Our target is eL30, a protein of the large ribosomal subunit in Archaea. The site we are looking at joins the end of a helix near its N-terminus with the loops and short helix at its C-terminus.

The target sequence is: MDIGRELKIAINTGKVYFGVSQAKKAVRKGEAKLVIVAKNCPEKISGARVYEYPGTNVELGTVCGKPFPISAVTIVNEGESKILRLGE

The binder is an antibody Fv, and it starts as: VH: QVQLVQSGAEVKKPGASVKVSCKASGYTFTSYVTHWVRQAPGQGLEWMGYIGRLDSLAKYHQNFKDRVTMTRDTSISTAYMELSRLRSDDTAVYYCARRQDPSSPSGGLAYWGQGTTVTVSS VL: DIVMSQSPSSLSASVGDRVTITCKSSQSLLSKYLGRNDLAWYQQKPGKSPKLLIYWANKLESGVPDRFSGSGSGTDFTLTISSLQPEDFATYYCQQDYDGRTFGQGTKLEIK

Predicted starting complex, target first:
């Protein structure tokens, strides 16, 4: 699976949050289907399925097409992407 | 009421191009992906691709990727499908379609345009 | 592409009959982490656009009569009409939404 491609599809066609604070909020609300965390994410995310991205928050931000570091990406709605099959 | 209204029937010669429009109303156009599906006479349905709701990101089925372009004009809530280098086996009814809502991914295509008949003949 | 095979290709039935149509996919449509099968059923009448009946294998679309139901998981799926009505004579298609979008060849349901 090309994680960067599937993340861009999820962002464009689904519903995705960026950041640890948004991830925790989505988990509390029961909205988080998957949380993708950078290797250097400063906090542990619990209460939802978590996948560790094999890169830093700078690299995760880049594959999301963003000019800033992203420590956590929360998938609320995968849209047309296959991102929820990550780790199968 | 969600409505998808397509452009009228077209007759084309082999080698030409056709551009079908799909005007959306009754919903926030930019919140939804628009899919395109065709049906040859007496045949089943064939998914062609979609145009994304942000940044005009499109995805095409492999069978069409070299000949199809899907675009949109958000100022008039309209999606477009253009098929080039037409051949006789491109004769079909072409549909635009939308899913039920963004919260139901892979939930099927709930809203369909009325269809546009494209006939390709010498 | 995931190949979708429907059975039968056509059938004749009377008003009031219980009708089943089957659909088989070349690969499992089950999303492991979601426990969800990405399969839809459509009805189409001549000259009309397809109408969504069932999504996620067993969820009834809003406004569809409850005589329609879907069942199955993985590769084998069934559409059931519990008591056939005159307006149900149509062609029915299954569609996988797991990887790309491919449709079955259709099942034509005719009045006996």
């Amino acid at each position: 699976m090309d994680i960067g491609r599937e993340l861009k599809i999820a962002i464009n066609t689904g519903k995705v949050y960026f950041g640890v604070s948004q991830a925790k909020k989505a988990v509390r609300k029961g909205e988080a289907k998957l949380v993708i965390v950078a290797k250097n994410c400063p906090e542990k995310i619990s209460g939802a399925r978590v996948y560790e991205y094999p890169g830093t928050n700078v690299e995760l931000g880049t594959v999301c097409g963003k000019p800033f570091p992203i420590s956590a990406v929360t998938i609320v709605n995968e849209g047309e992407s296959k991102i929820l099959r990550l780790g199968e | 009421q969600v409505q998808l209204v397509q452009s009228g029937a077209e007759v084309k010669k082999p080698g030409a191009s056709v551009k079908v429009s799909c005007k959306a109303s009754g919903y926030t156009f930019t919140s939804y992906v628009t899919h395109w599906v065709r049906q040859a006479p007496g045949q089943g349905l064939e998914w062609m691709g979609y145009i994304g709701r942000l940044d005009s990101l499109a995805k095409y089925h492999q069978n069409f990727k070299d000949r199809v372009t899907m675009t949109r004009d958000t100022s008039i809530s309209t999606a477009y499908m253009e098929l080039s280098r037409l051949r006789s086996d491109d004769t079909a009814v072409y549909y635009c379609a939308r899913r039920q809502d963004p919260s139901s991914p892979s939930g099927g295509l709930a809203y369909w345009g009325q269809g546009t008949t494209v006939t390709v003949s010498s | 592409d995931i190949v979708m095979s429907q059975s039968p290709s056509s059938l004749s039935a009377s008003v009031g009959d219980r009708v089943t149509i089957t659909c088989k996919s070349s690969q499992s449509l089950l999303s492991k982490y979601l426990g969800r099968n990405d399969l839809a059923w459509y009805q189409q009448k001549p000259g009309k656009s397809p109408k969504l009946l069932i999504y996620w294998a067993n969820k009834l679309e809003s406004g569809v009569p409850d005589r329609f139901s879907g069942s199955g998981s993985g590769t084998d799926f069934t559409l059931t009409i519990s008591s056939l009505q005159p307006e149900d004579f149509a062609t029915y298609y299954c569609q996988q939404d797991y990887d790309g979008r491919t449709f079955g060849q259709g099942t034509k349901l005719e009045i006996k």

Binder residues carry H: for the heavy chain or L: for the light, target residues have no prefix, and numbering runs sequentially along each chain. All structures and outcomes here are computed predictions, so real binding may differ.

At the start, the heavy chain's second loop, CDR-H2, lies against N12 and T13. Both chains surround E80, while the light chain's CDR-L1 meets the target's tail. Each variant is compared with the best design so far, which we call the reference.

## Variant 1: H:Y50->K

H:Y50, in CDR-H2, rests against T13 and E80, and here it becomes lysine. The variant is predicted to bind far worse, and no reliable pose emerges. Lysine could in principle pair with E80, but a flexible chain probably cannot replace the packing of the ring.

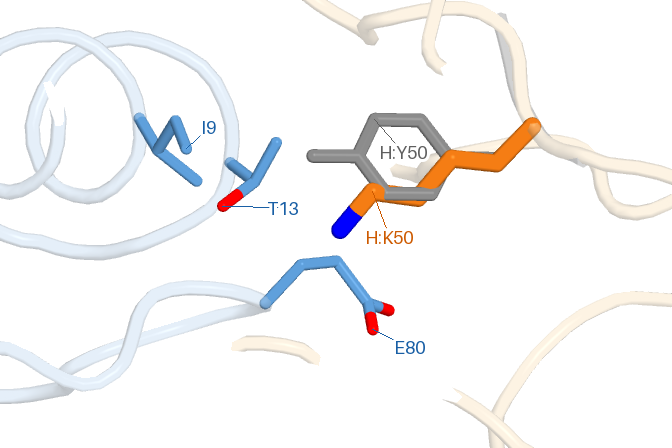
H:Y50->K is laid onto the reference pose near I9, T13 and E80, with the old side chain gray, the new one orange and target residues blue. Each close-up shows one of several predicted models, with close polar atoms joined by dashes; the text counts only contacts that most of the models share.

## Variant 2: H:P105->S and L:Y33->K

H:P105, in CDR-H3, touches N77. L:Y33 lies against R49, G87 and E88 and hydrogen bonds to the G87 backbone. With serine and lysine in their places, the modelled interface improves, and this becomes the reference.

The serine hydrogen bonds to the target's K33. The lysine keeps the tyrosine's neighbours and bonds to E88 through its backbone, although it sits near the like charge of R49. Elsewhere, L:Y98 gains a bond to K82, and H:R53 loses contacts with N12. The new hydrogen bonds may explain the gain, but we cannot credit either change alone.

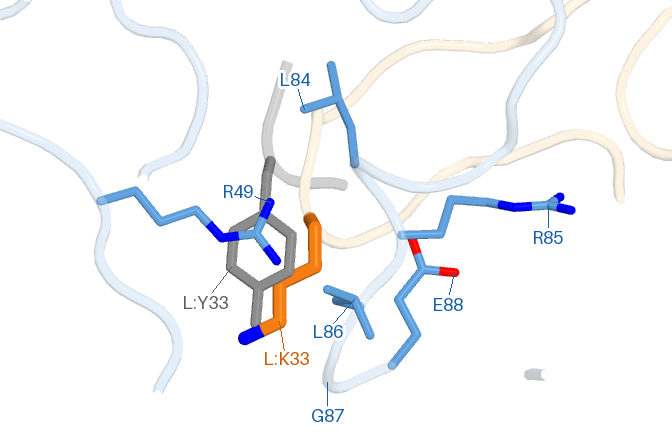
L:Y33->K is shown with R49 and the stretch from L84 to E88.

## Variant 3: L:S31->F

This CDR-L1 serine sits against R85. With phenylalanine, the design comes out behind in the prediction. The ring reaches L84, R85 and E88, but L:R36 now lies near the target's K33, another positive charge. That repulsion, or crowding of the loop, may outweigh the added packing.

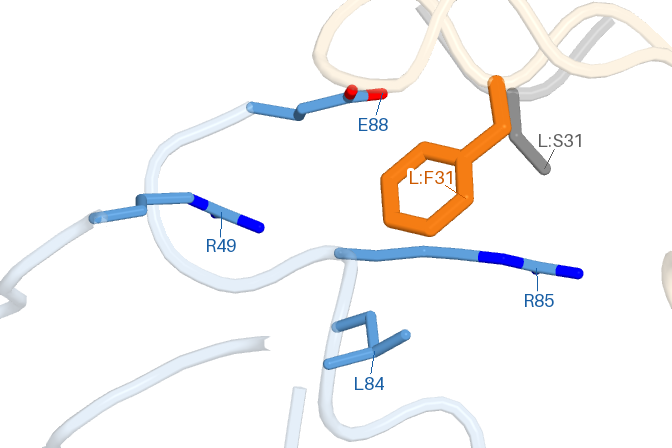
L:S31->F is shown among R49, L84, R85 and E88.

## Variant 4: L:L34->I

L:L34 makes a hydrophobic contact with L84, and isoleucine moves the branch in its side chain. Predicted binding is about the same, so the reference stands. Isoleucine still meets L84, suggesting that either shape serves.

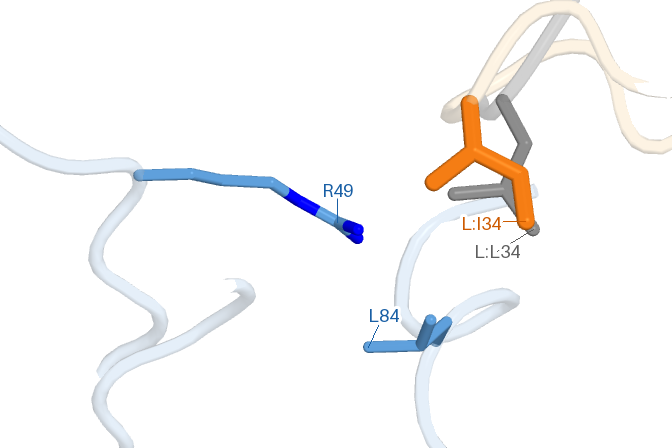
L:L34->I appears beside R49 and L84.

## Variant 5: H:Y50->M

Now methionine replaces the tyrosine that spans T13 and E80. The modelled interface deteriorates sharply. Methionine holds on to E80 but loses T13, so a hydrophobic chain alone seems a poor substitute for the broad, flat ring.

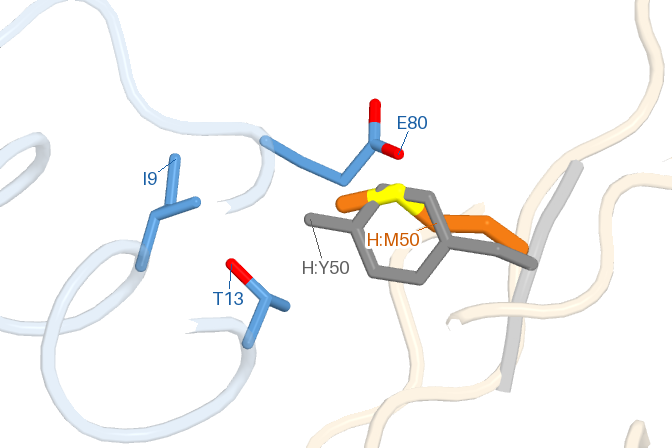
H:Y50->M is shown with I9, T13 and E80.

## Variant 6: L:S31->I and L:K33->I

L:S31 touches R85, and L:K33 meets R49, G87 and E88. With isoleucine at both positions, the design is predicted to bind worse.

L:I31 only grazes L84. L:I33 settles against the target's L34, R49 and L84, giving up G87 and the bond to E88. A weaker hold on the tail is a plausible cause, though the two changes are not separated.

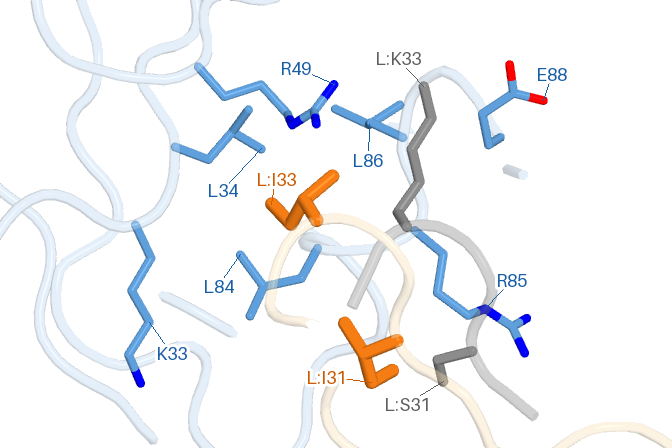
L:S31->I and L:K33->I are shown with target residues including L34, R49, L84, R85 and E88.

## Variant 7: L:K33->Y and L:R101->Y

The lysine beside R49, G87 and E88 returns to tyrosine. In CDR-L3, L:R101, which forms a salt bridge with E80, also becomes tyrosine. The pair comes out about level in the prediction and is not kept.

L:Y33 has the same neighbours but lacks the backbone bond to E88, and L:Y101 hydrogen bonds to E80. Both changes could be neutral, or their effects could cancel.

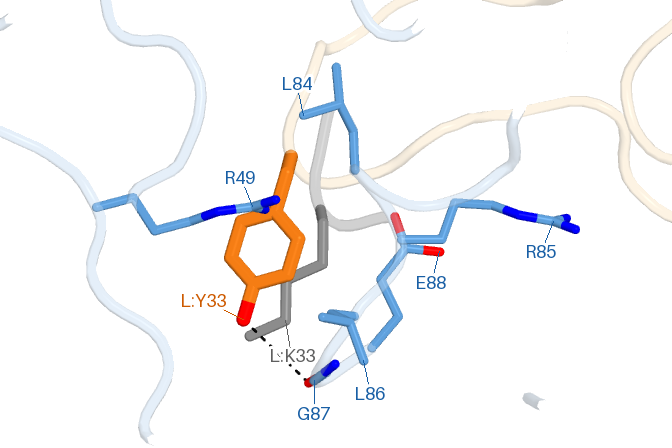
L:K33->Y appears with R49 and residues L84 to E88.

## Variant 8: H:Y50->H and H:G52->T

H:Y50 covers T13 and E80, while nearby H:G52 just brushes N12. Histidine and threonine here put the design far behind in the prediction. Neither keeps a stable contact with the target, and H:R53 loses its bonds to the backbone of N12 and G14. The smaller ring, the added bulk at the glycine, or both may displace CDR-H2.

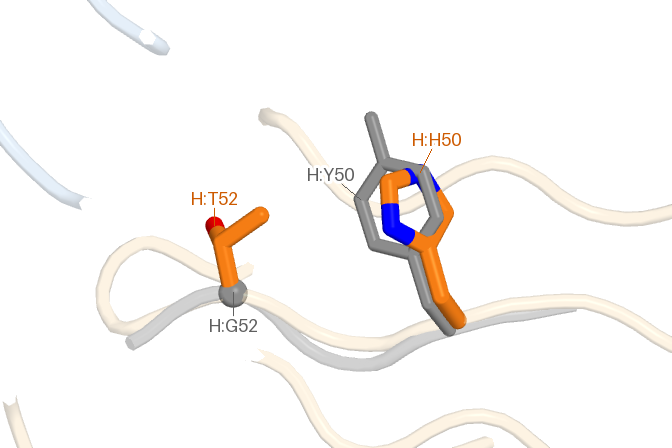
H:Y50->H and H:G52->T are shown with the old binder laid onto the new pose and no target residue close enough to draw.

## Variant 9: H:D55->T

This CDR-H2 aspartate hardly reaches N12. Changing it to threonine leaves predicted binding essentially unchanged, and the reference stays. Threonine bonds to N12 through both side chain and backbone, but H:L57 loses N12 and L:Y98 loses its bond to K82. The gains and losses may simply balance.

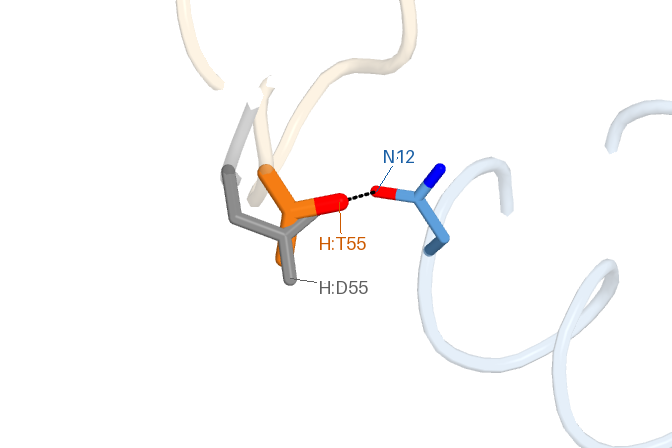
H:D55->T is shown next to N12.

## Variant 10: H:V33->S and H:P102->K

H:V33, in CDR-H1, is tucked against T13 and E80, and the backbone of H:P102 bonds to N77. With serine and lysine there, the modelled interface deteriorates. Lysine preserves the backbone bond, whereas serine scarcely reaches the valine's partners. Lost packing is a likely cost, although removing proline may also loosen CDR-H3.

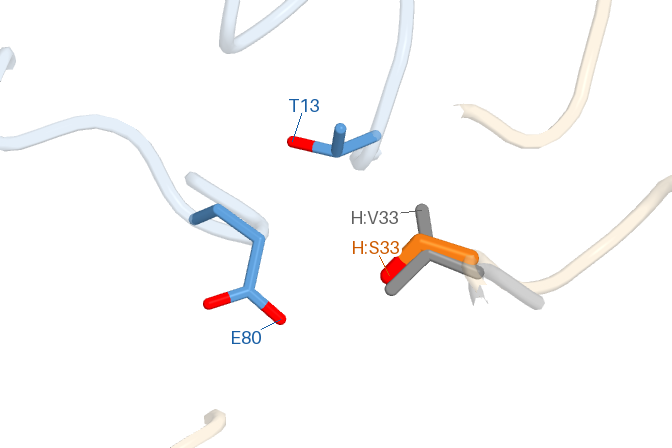
H:V33->S appears with T13 and E80.

## Variant 11: H:L57->F and H:S103->Y

H:L57 leans on N12, and H:S103, in CDR-H3, has no lasting contact with the target. Both become aromatic. This variant is predicted to bind better and takes over as the reference.

Phenylalanine spreads across I9, N12 and T13. Tyrosine lies against K15 and N77, and its backbone bonds to the target's K33. Both rings seem to cover surface that the smaller residues leave open, but their separate contributions are unknown.

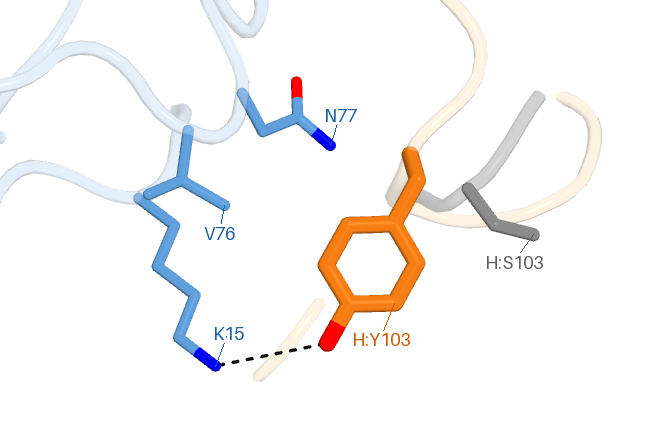
H:S103->Y is shown with K15, V76 and N77.

## Variant 12: H:V33->R and H:G52->Q

H:V33 contacts T13 and E80, and H:G52 lightly touches N12 and T13. Both receive long polar side chains. Predicted binding is much worse, and the binder can no longer be placed with confidence. We have no new contacts to read, but there may be too little room for such residues.

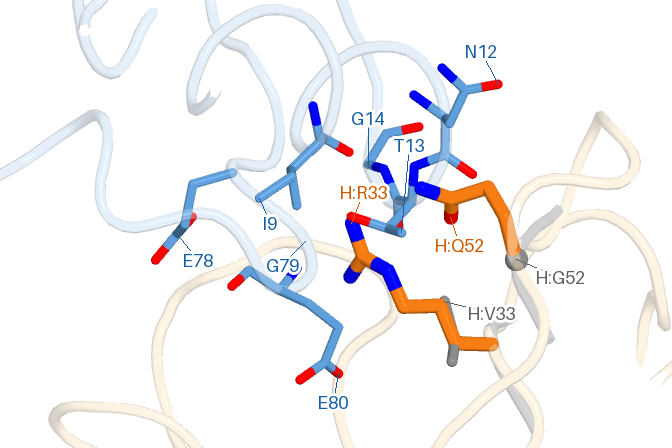
H:V33->R and H:G52->Q are laid onto the reference pose near I9, N12 to G14 and E78 to E80.

## Variant 13: L:L34->Y

The leucine against L84 now becomes tyrosine. The prediction hardly moves, and leucine is retained. Tyrosine touches L84 just as leucine and isoleucine do, so this position appears to accept several kinds of bulky side chain.

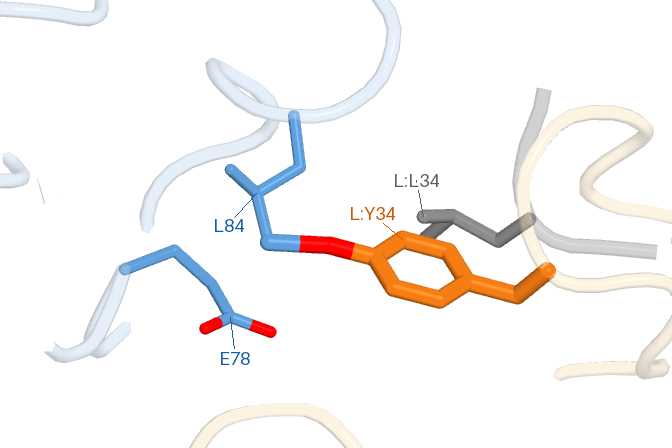
L:L34->Y appears beside E78 and L84.

## Variant 14: L:R101->Y

The arginine paired with E80 becomes tyrosine, this time on its own. The design comes out ahead in the prediction, and the change is carried forward.

A hydrogen bond to E80 replaces the salt bridge. Because H:R99 already offers E80 a positive charge, a neutral donor may fit better than a second arginine. The level result in variant 7 could reflect an offsetting cost of L:K33->Y, or the different heavy chain there.

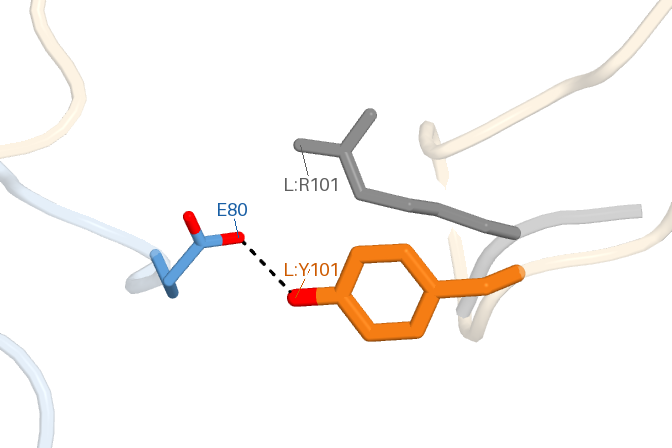
L:R101->Y is shown with E80.

## Variant 15: H:V33->L and H:Y50->N

Both residues press against T13 and E80; here the valine grows and the tyrosine shrinks. The modelled interface deteriorates greatly.

Leucine keeps both partners and adds a backbone bond to E80. Asparagine loses both and merely skims R5, while H:R53 and H:Y103 also shed contacts. Losing the tyrosine fits the other large setbacks at this position, though leucine may contribute.

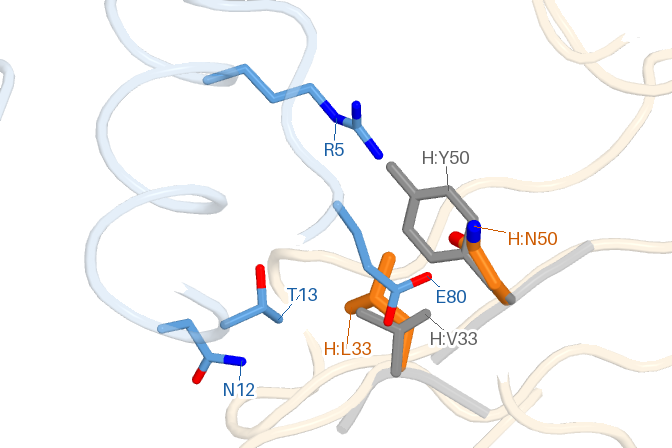
H:V33->L and H:Y50->N are shown near R5, N12, T13 and E80, with the old binder laid onto the new pose.

## Variant 16: H:F57->L and H:Y103->S

H:F57 covers I9, N12 and T13, and H:Y103 now covers G14, K15 and N77. Both revert to their starting residues. The result is predicted to bind worse, so the rings stay.

Leucine reaches only N12, serine makes no consistent contact, and neighbouring H:S104 lets go of G79 and E80. This supports the idea that the aromatic pair helps by covering more of the target.

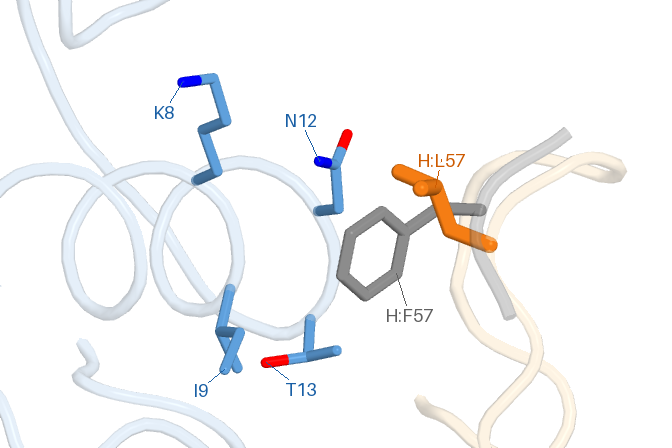
H:F57->L appears with K8, I9, N12 and T13.

## Variant 17: L:Y98->F

L:Y98, in CDR-L3, lies against R85 and bonds to it through its backbone. Phenylalanine removes only the hydroxyl. The modelled interface holds steady, and the change is not adopted. Both contacts survive, which suggests that the hydroxyl adds little.

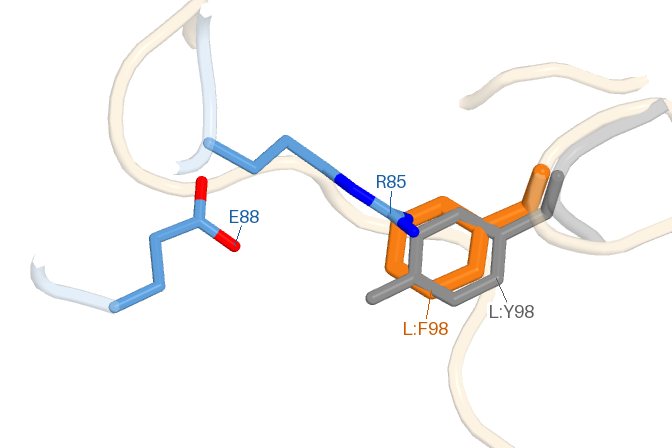
L:Y98->F is shown with R85 and E88.

## What the predictions favor

The best design is variant 14, which carries H:L57->F, H:S103->Y, H:P105->S, L:Y33->K and L:R101->Y. It is predicted to bind far better than the start, with a confidently modelled interface.

Its sequence is: VH: QVQLVQSGAEVKKPGASVKVSCKASGYTFTSYVTHWVRQAPGQGLEWMGYIGRLDSFAKYHQNFKDRVTMTRDTSISTAYMELSRLRSDDTAVYYCARRQDPYSSSGGLAYWGQGTTVTVSS VL: DIVMSQSPSSLSASVGDRVTITCKSSQSLLSKKLGRNDLAWYQQKPGKSPKLLIYWANKLESGVPDRFSGSGSGTDFTLTISSLQPEDFATYYCQQDYDGYTFGQGTKLEIK

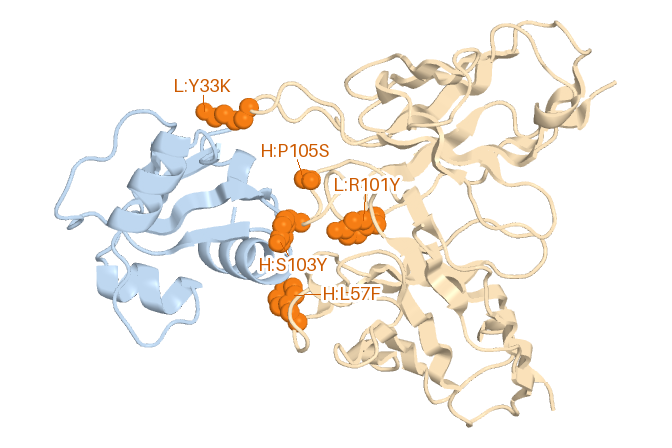
The whole final complex is shown with the target pale blue, the binder pale orange and the side chains that differ from the start as orange spheres.

So what does this target want? The predictions favor a snug core over T13 and E80, with tyrosine at H:50 and valine at H:33. E80 takes a salt bridge from H:R99 and hydrogen bonds from H:H35, H:S104 and L:Y101, where tyrosine is preferred to arginine. Beside that core, H:R53 holds the backbone of N12 and G14, and aromatic rings at H:57 and H:103, tested only as a pair, extend the interface to I9 and K15 while covering N12 and N77.

Along the C-terminal stretch, the favored light chain is largely polar. L:R36 pairs with E78, L:D99 with K82 and L:D38 with R85, while the backbones of L:K32 and L:K33 bond to E88. There is some freedom at L:34, where leucine, isoleucine or tyrosine can cover L84, and at L:98, where tyrosine or phenylalanine can lie against R85.

Above all, the predictions argue against replacing H:Y50. They also disfavor bulky hydrophobic residues at L:31, and changes to H:V33 or H:G52, although those two are only ever altered alongside another position. An added contact tends to be worth keeping in these models only when the rest of the interface gives up little in exchange.